Side-chain substitutions in a minibinder against a Francisellaceae protein-tyrosine-phosphatase

The starting design was a helical minibinder of 70 residues, modelled with its second and third helices against a protein-tyrosine-phosphatase from Francisellaceae.

Target sequence: MSKVKVLFVCKGNICRSPTAHGIFRDIVKQYNLESHIDVASCGTSSRMWGHEGHGADMRTLEMAKKYDCDLSDQVSQQLEEAAFDEYDYIVAMDQENIDTMKEMFPNADFSKVSRMLEYAPAIALDDVPDPYFENNFEKVFLMIDTACQGFFEKIRLEYKL

Starting binder: GPSMAELFQRTHDLLDRLEELKDDPGNAAEMEAVRIEIIDTIRQVPHDHPDSDELKRQIRSVEKKLMKFQ

Predicted structure:
Amino acid sequence: MSKVKVLFVCKGNICRSPTAHGIFRDIVKQYNLESHIDVASCGTSSRMWGHEGHGADMRTLEMAKKYDCDLSDQVSQQLEEAAFDEYDYIVAMDQENIDTMKEMFPNADFSKVSRMLEYAPAIALDDVPDPYFENNFEKVFLMIDTACQGFFEKIRLEYKL
Amino acid sequence: GPSMAELFQRTHDLLDRLEELKDDPGNAAEMEAVRIEIIDTIRQVPHDHPDSDELKRQIRSVEKKLMKFQ
């Protein structure tokens, strides 16, 4: 049985993409679709900024816990070119993530790449803000949650799940 | 402590040092130490700075330059 493979990407894999990873994992579990959908996350610059191998940001962990989303087992990982072959969906948090991917891997298949808020069209923003600099962790959590619900419905329709 | 301008000037000086070191494989350990010092220097900038757009632009500029050395 072939699984749909989903990868969430932000800069450091400590705030936004761990949040998306955890929320989407919980949705998949809620609908008993773990045998059909695999979820992971990484960062474009996890290694450069010294996050690789470390857990999510404490503020991110605390915000997710407020919403009963446990991110404590998440470990920051570096985006590698092989991800473009391995994953069916690569979902970036903002345009800067995509621009960085294009600089890192100019020959990769970007048809698999989308932005998180494409799946929440009622939110009048193109990008998920980086809460590391703006201290807006709850706003970011709720944006990502809305977008994860929309993305899940898209996958269910596409794969008739 | 140092101003944001002083911290980013220090960072640019360290990036210039990386450029000087890059063509000799014998410099790999020193290059890694300089890269770590760049990261440590940027971590001294307050992350809740009131002009977050300017801070993001400067950090992005450093990130793009560091990518040349990976």
């Amino acid at each position: 049985m072939s699984k749909v493979k989903v990868l969430f990407v932000c800069k450091g894999n400590i705030c936004r993409s761990p949040t998306a990873h955890g929320i989407f994992r919980d949705i998949v579990k809620q609908y008993n679709l773990e045998s059909h959908i695999d979820v992971a996350s990484c960062g474009t610059s996890s290694r450069m900024w010294g996050h690789e191998g470390h857990g999510a940001d404490m503020r991110t962990l605390e915000m997710a816990k407020k919403y009963d989303c446990d991110l404590s087992d998440q470990v920051s990982q570096q985006l590698e070119e092989a991800a473009f072959d391995e994953y069916d969906y690569i979902v970036a948090m903002d345009q800067e993530n995509i621009d960085t991917m294009k600089e890192m891997f100019p020959n990769a298949d970007f048809s698999k790449v989308s932005r998180m808020l494409e799946y929440a069209p009622a939110i009048a923003l193109d990008d998920v803000p980086d809460p590391y600099f703006e201290n807006n962790f709850e706003k970011v959590f709720l944006m990502i949650d809305t977008a994860c619900q929309g993305f899940f419905e898209k996958i269910r329709l596409e794969y008739k799940l | 402590g140092p101003s944001m301008a002083e911290l980013f000037q220090r960072t640019h000086d360290l990036l210039d040092r990386l450029e000087e070191l890059k063509d000799d494989p014998g410099n790999a350990a020193e290059m890694e130490a300089v890269r770590i010092e760049i990261i440590d220097t940027i971590r001294q900038v307050p992350h809740d700075h009131p002009d977050s757009d300017e801070l993001k632009r400067q950090i992005r500029s450093v990130e793009k330059k560091l990518m040349k050395f990976q």

Binder I39, I42 and I59 gathered around target W49, and binder L66 and M67 lay against target M48. Binder E63, K56 and K64 formed salt bridges with target K11, E134 and E103, respectively. All structures and outcomes here were computed, and none was measured in an assay. Each trial altered the baseline, meaning the best binder up to that point.

Trial 1 looked at R43F with Q70T, and predicted binding was about the same. On helix 2, F43 traded a hydrogen bond to the target's W49 backbone for packing against target Y132, while the terminal T70 lost a glancing contact with target M48. Neither was kept.

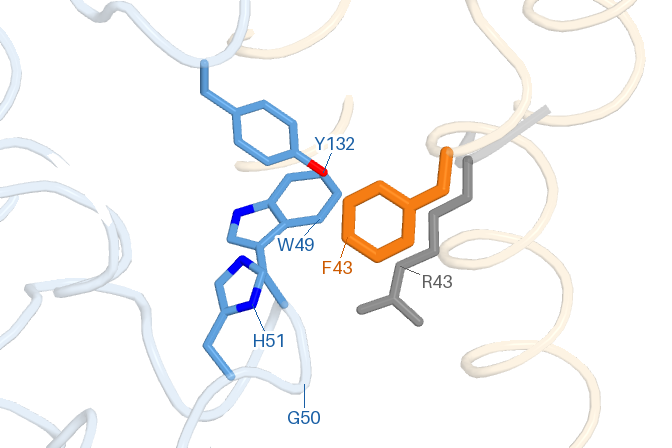
R43F near target W49, G50, H51 and Y132, with the old side chain gray, the new one orange and target residues blue. Throughout, dashed lines are the polar contacts of just the one model drawn; a bond that most other predictions lack is treated as absent in the text.

Trial 2 considered I42L, which raised predicted affinity. Both isomers rested on target W49, so leucine's different branching may have suited the indole ring better. Binder I39 also reached target M48, although some other contacts disappeared, including that of binder L55 with target F133. I42L entered the baseline.

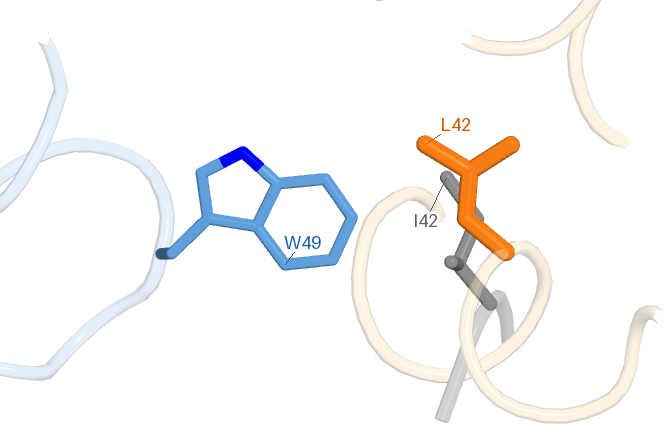
I42L beside target W49.

With Q70M in trial 3, the complex was predicted to form more readily. Glutamine had only grazed target M48, whereas methionine settled against it, plausibly extending the hydrophobic surface. The substitution was kept, despite the loss of binder K56's salt bridge to target E134.

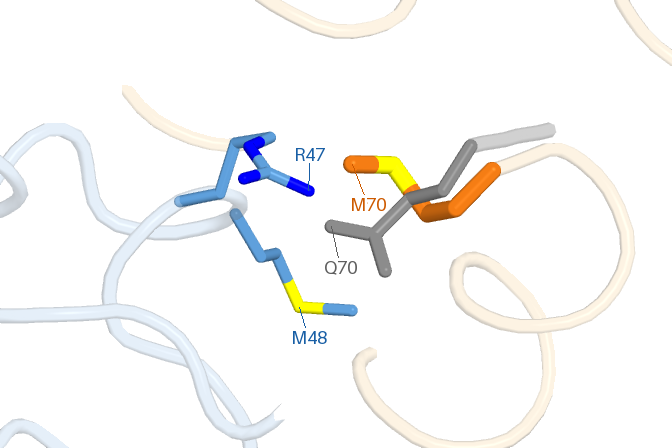
Q70M beside target R47 and M48.

Trial 4 examined E63Q, and the prediction was greatly reduced binding. From helix 3, E63 had paired with target K11, hydrogen-bonded to target W49 and touched target M48. The variant could not be placed reliably and was dropped. Glutamine has a similar size but no charge, which suggested that the salt bridge mattered, even with the target's acidic E96 nearby.

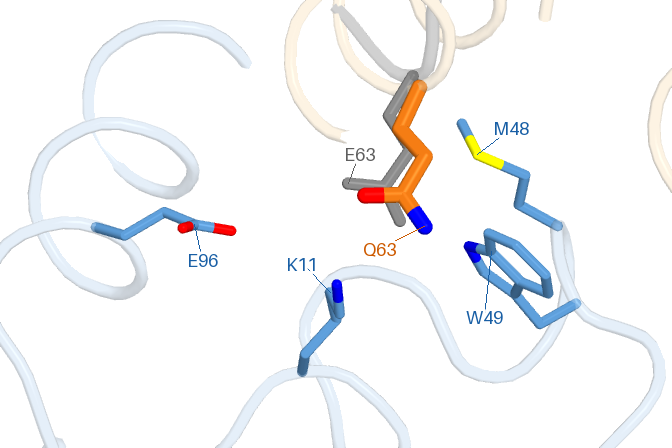
E63Q laid onto the baseline pose, with target K11, M48, W49 and E96.

K64Y, in trial 5, neither raised nor lowered predicted affinity appreciably. In this baseline, the helix 3 lysine scarcely reached target E103. Tyrosine lay against that residue without apparent benefit, so lysine stayed.

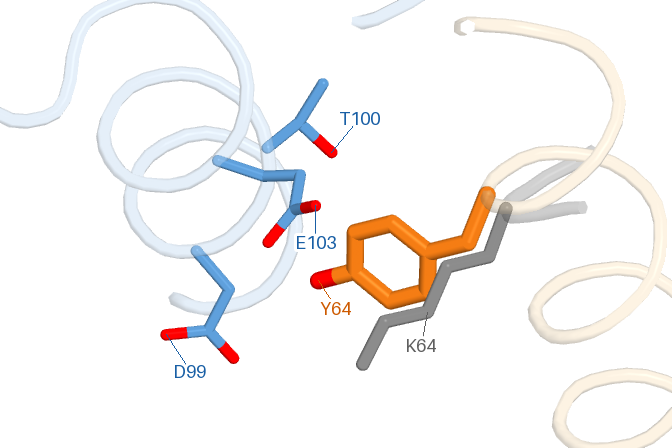
K64Y near target D99, T100 and E103.

When the binder underwent L42F and E63M in trial 6, the complex was expected to form far less readily. The binder adopted a different pose, with F42 on target L142 and M63 on target I123 and L142, in place of their old partners, target W49 and K11. Either added bulk or lost charge could have displaced it, and both substitutions were discarded.

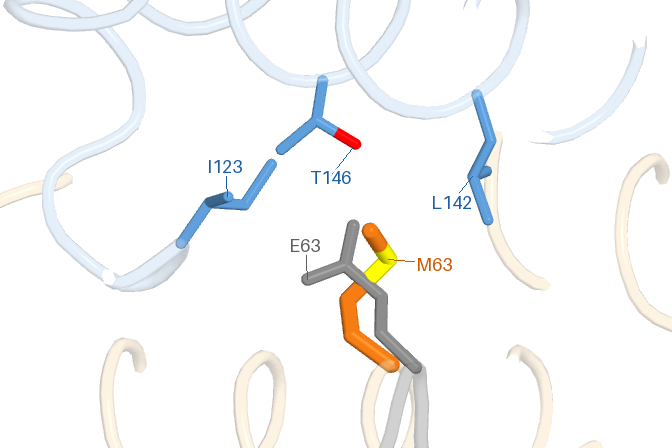
E63M with target I123, L142 and T146, the earlier binder overlaid on the variant's pose.

Trial 7 looked at P46I with L55R, and predicted binding was greatly enhanced. Neither position had held a steady target contact in the baseline. Now I46 on helix 2 packed against target W49 and F133, and R55 on helix 3 hydrogen-bonded to the target's F133 backbone. Isoleucine offers a nonpolar surface to aromatic rings, and arginine has the reach to find a backbone carbonyl. Both were carried forward, their separate contributions unknown.

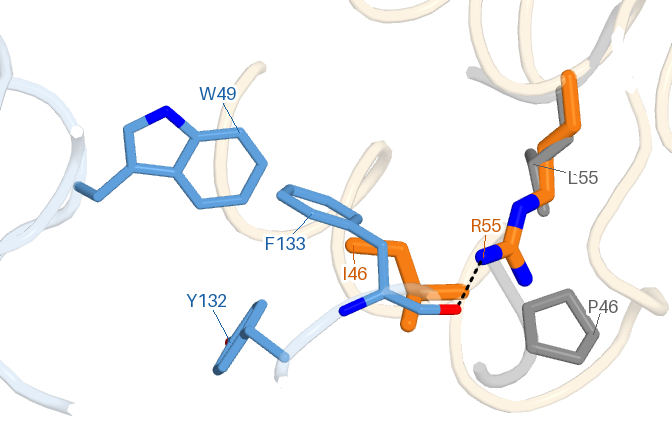
P46I and L55R with target W49, Y132 and F133.

Trial 8 considered E63K, which sharply lowered predicted affinity. No dependable pose emerged, but reversing the charge would presumably replace attraction to target K11 with repulsion. The baseline kept glutamate.

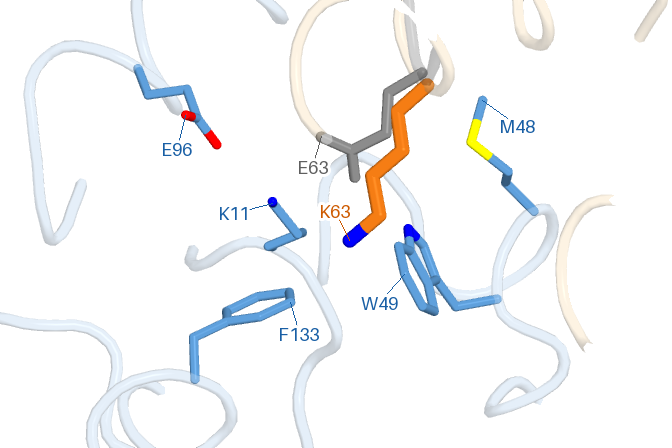
E63K laid onto the baseline pose, with target K11, M48, W49, E96 and F133.

With E19R in trial 9, the complex was predicted to form about as readily. This helix 1 position made no lasting target contact with either side chain, which probably explained its indifference to charge. E19 stayed.

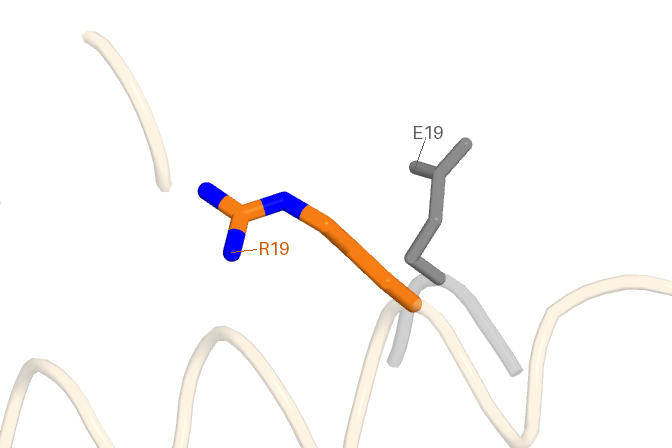
E19R, with no target residue close enough to draw.

Trial 10 paired I39L with K64R, and the prediction was much weaker binding. L39 on helix 2 still touched target M48 and W49, and R64 preserved the salt bridge to target E103 that lysine made in this baseline. Target W49 lost its contact with binder I46 and gained packing from binder R43. These modest shifts did not readily explain so large a loss, and the pair was dropped.

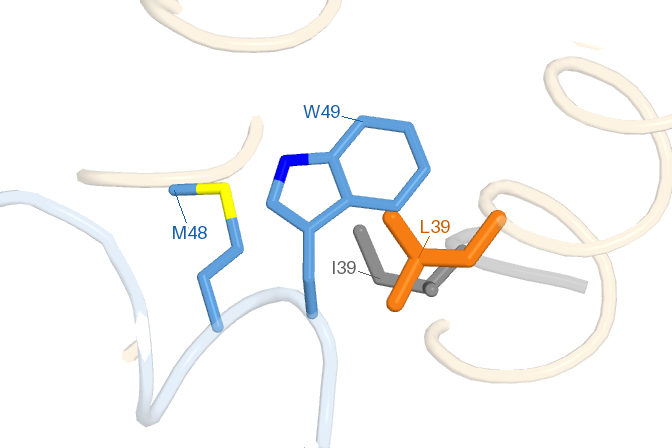
I39L beside target M48 and W49.

In trial 11, R43K with D51P raised predicted affinity. K43 retained the hydrogen bond to the target's W49 backbone and also packed against that residue. In the binder's loop, D51 had sat near the like charge of target E134, and proline replaced that arrangement with packing. Relief of repulsion, a closer fit or both may have helped, and the pair joined the baseline.

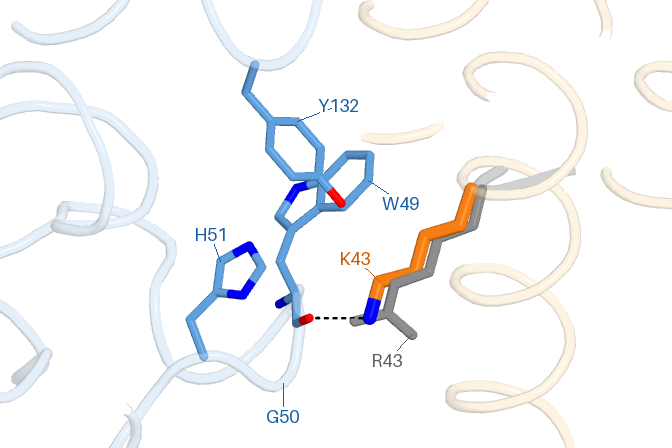
R43K near target W49, G50, H51 and Y132.

After E63V in trial 12, the complex was expected to form far less readily. Valine can supply neither the salt bridge to target K11 nor the side-chain hydrogen bond to target W49, which may be why its binder found no convincing placement. It was set aside.

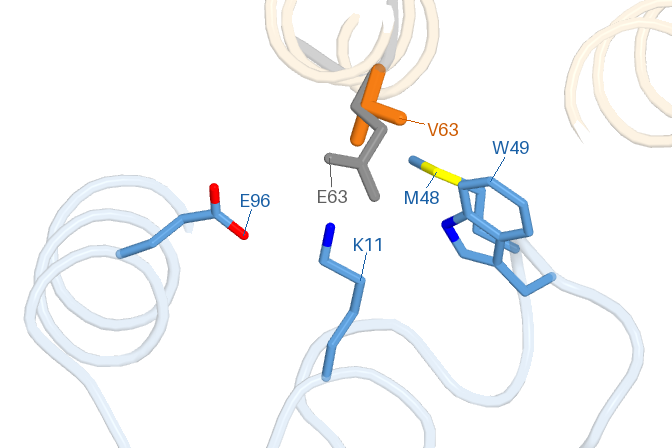
E63V laid onto the baseline pose, with target K11, M48, W49 and E96.

Trial 13 examined R60L with L66N, both on helix 3, and predicted binding fell steeply. L60 still touched target E96 but lost arginine's salt bridge to it and the hydrogen bond to target T100. N66 remained against target M48, presenting a polar amide to a greasy side chain. Either could have been costly, and neither was kept.

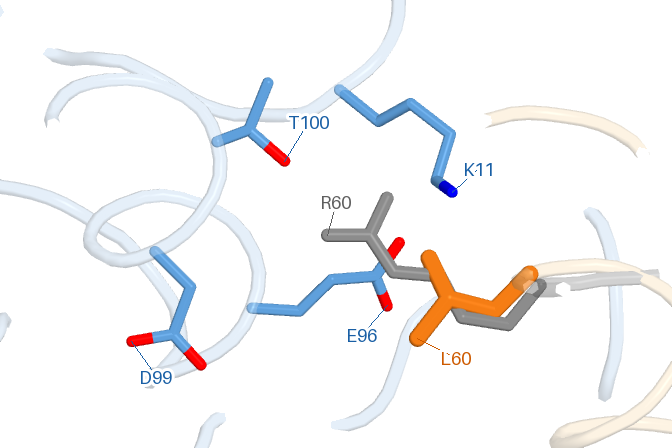
R60L near target K11, E96, D99 and T100.

Trial 14 considered I59L with E63Q, which greatly lowered modelled affinity. On helix 3, L59 lost isoleucine's contacts with target W49 and F133. Q63 still hydrogen-bonded to target W49 but had no salt bridge to target K11. Because E63Q alone had already been very damaging, the cost of I59L remained uncertain. The baseline stood.

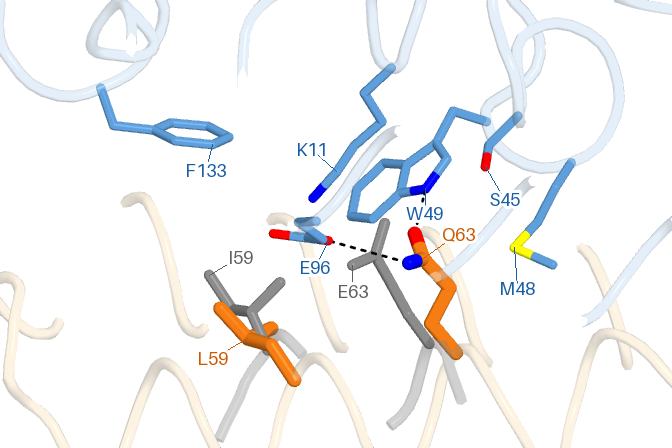
E63Q and I59L with target K11, S45, M48, W49, E96 and F133.

With I46V and K64R in trial 15, the complex was predicted to form about as readily, and neither was adopted. I46 had touched target W49, Y132 and F133, while the smaller valine reached only the last. R64 formed a salt bridge to target E103 that this baseline lacked, possibly compensating. Its tolerance here cast suspicion on I39L in trial 10, without isolating it.

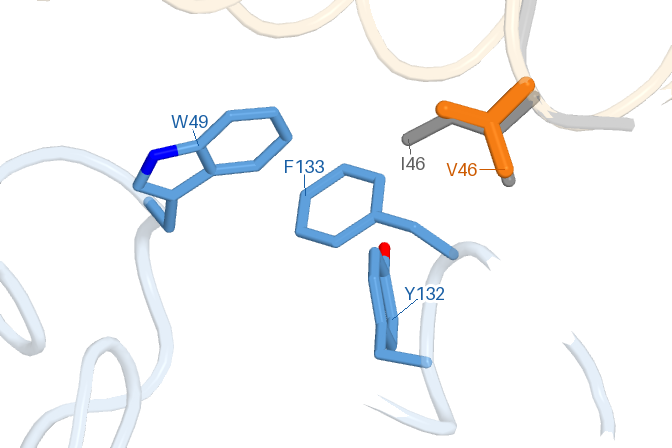
I46V with target W49, Y132 and F133.

Trial 16 looked at R60E with L66F, and the prediction was greatly reduced binding. E60 gave up arginine's bonds to target E96 and T100 and put a negative charge beside the former. F66 still rested on target M48. Repulsion was a plausible cause, although the bulkier ring could have contributed, and the pair was discarded.

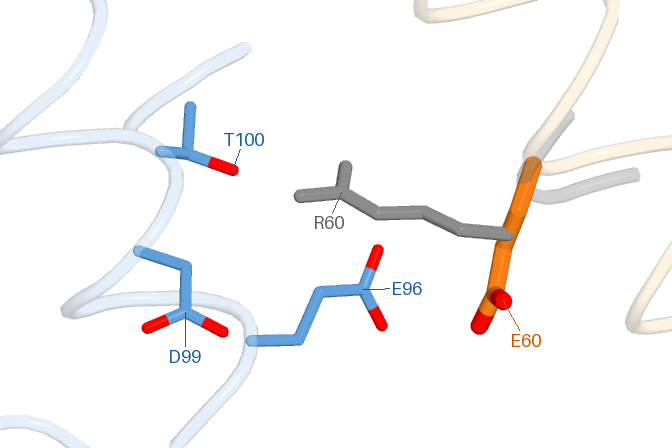
R60E near target E96, D99 and T100.

I46S, in trial 17, lowered predicted affinity. Serine kept only the contact with target F133, as valine had, so the contacts at this position did not distinguish them. A small polar group probably suited the aromatic patch less well, though valine had been tested only alongside K64R. Isoleucine stayed.

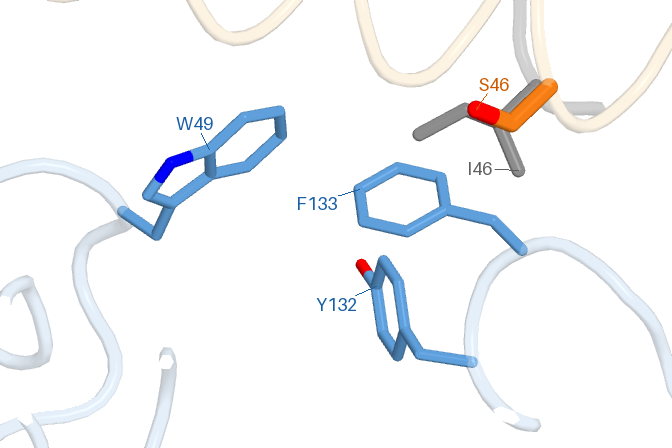
I46S with target W49, Y132 and F133.

When the binder underwent E63D in trial 18, the complex was expected to form less readily. Aspartate preserved the salt bridge to target K11 and the hydrogen bond to target W49, but no longer packed against either. Binder R60 also lost its hydrogen bond to target T100, and binder M67 its contact with target M48. Retaining the charge apparently softened the loss, while the shorter side chain seemed to fit less well. It was not kept.

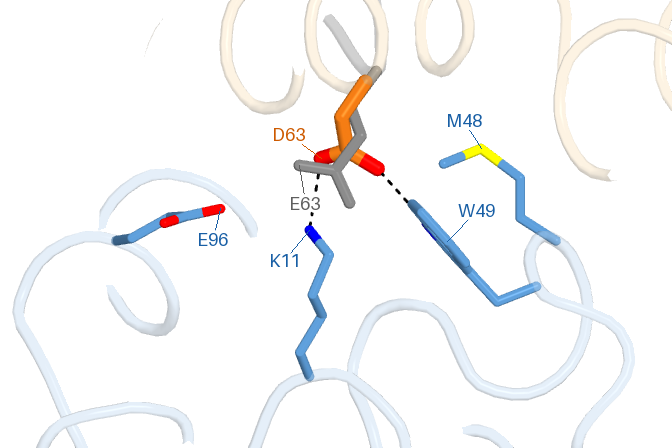
E63D with target K11, M48, W49 and E96.

The best design overall came from trial 11 and carried I42L, R43K, P46I, D51P, L55R and Q70M. Its interface was confidently modelled, and its predicted binding was far better than that of the start.

Final binder: GPSMAELFQRTHDLLDRLEELKDDPGNAAEMEAVRIEIIDTLKQVIHDHPPSDERKRQIRSVEKKLMKFM

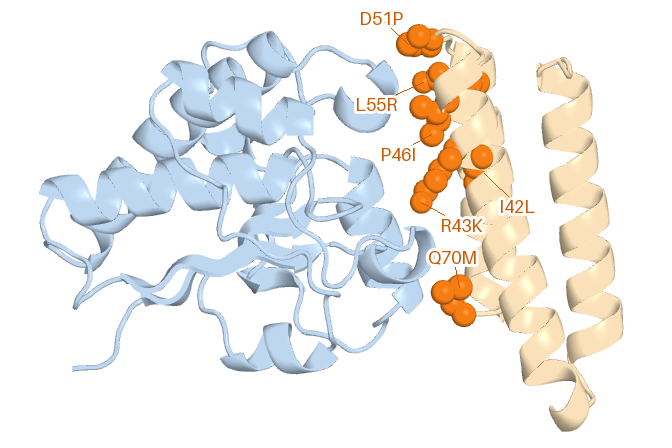
The whole final complex, with the target pale blue, the binder pale orange and side chains that differ from the start as orange spheres.

The predictions favored a hydrophobic cover over target M48, W49 and F133, supplied by binder I39, L42, I46, I59, L66, M67 and M70. Single substitutions supported leucine over isoleucine at 42, methionine over glutamine at 70, and isoleucine over serine at 46. The clearest polar preference was glutamate at binder position 63, with both the charge and the length to meet target K11 and W49. Evidence from paired substitutions also favored binder R60 facing target E96 and T100, binder K43 and R55 bonding to the target backbone, and an uncharged binder P51 beside target E134.

The predictions argued against neutralizing, reversing or shortening binder E63, and against serine in the aromatic patch. More tentatively, they disfavored acidic groups at binder positions 51 and 60, and leucine in place of binder I39. Binder positions 19 and 64 appeared to leave more freedom.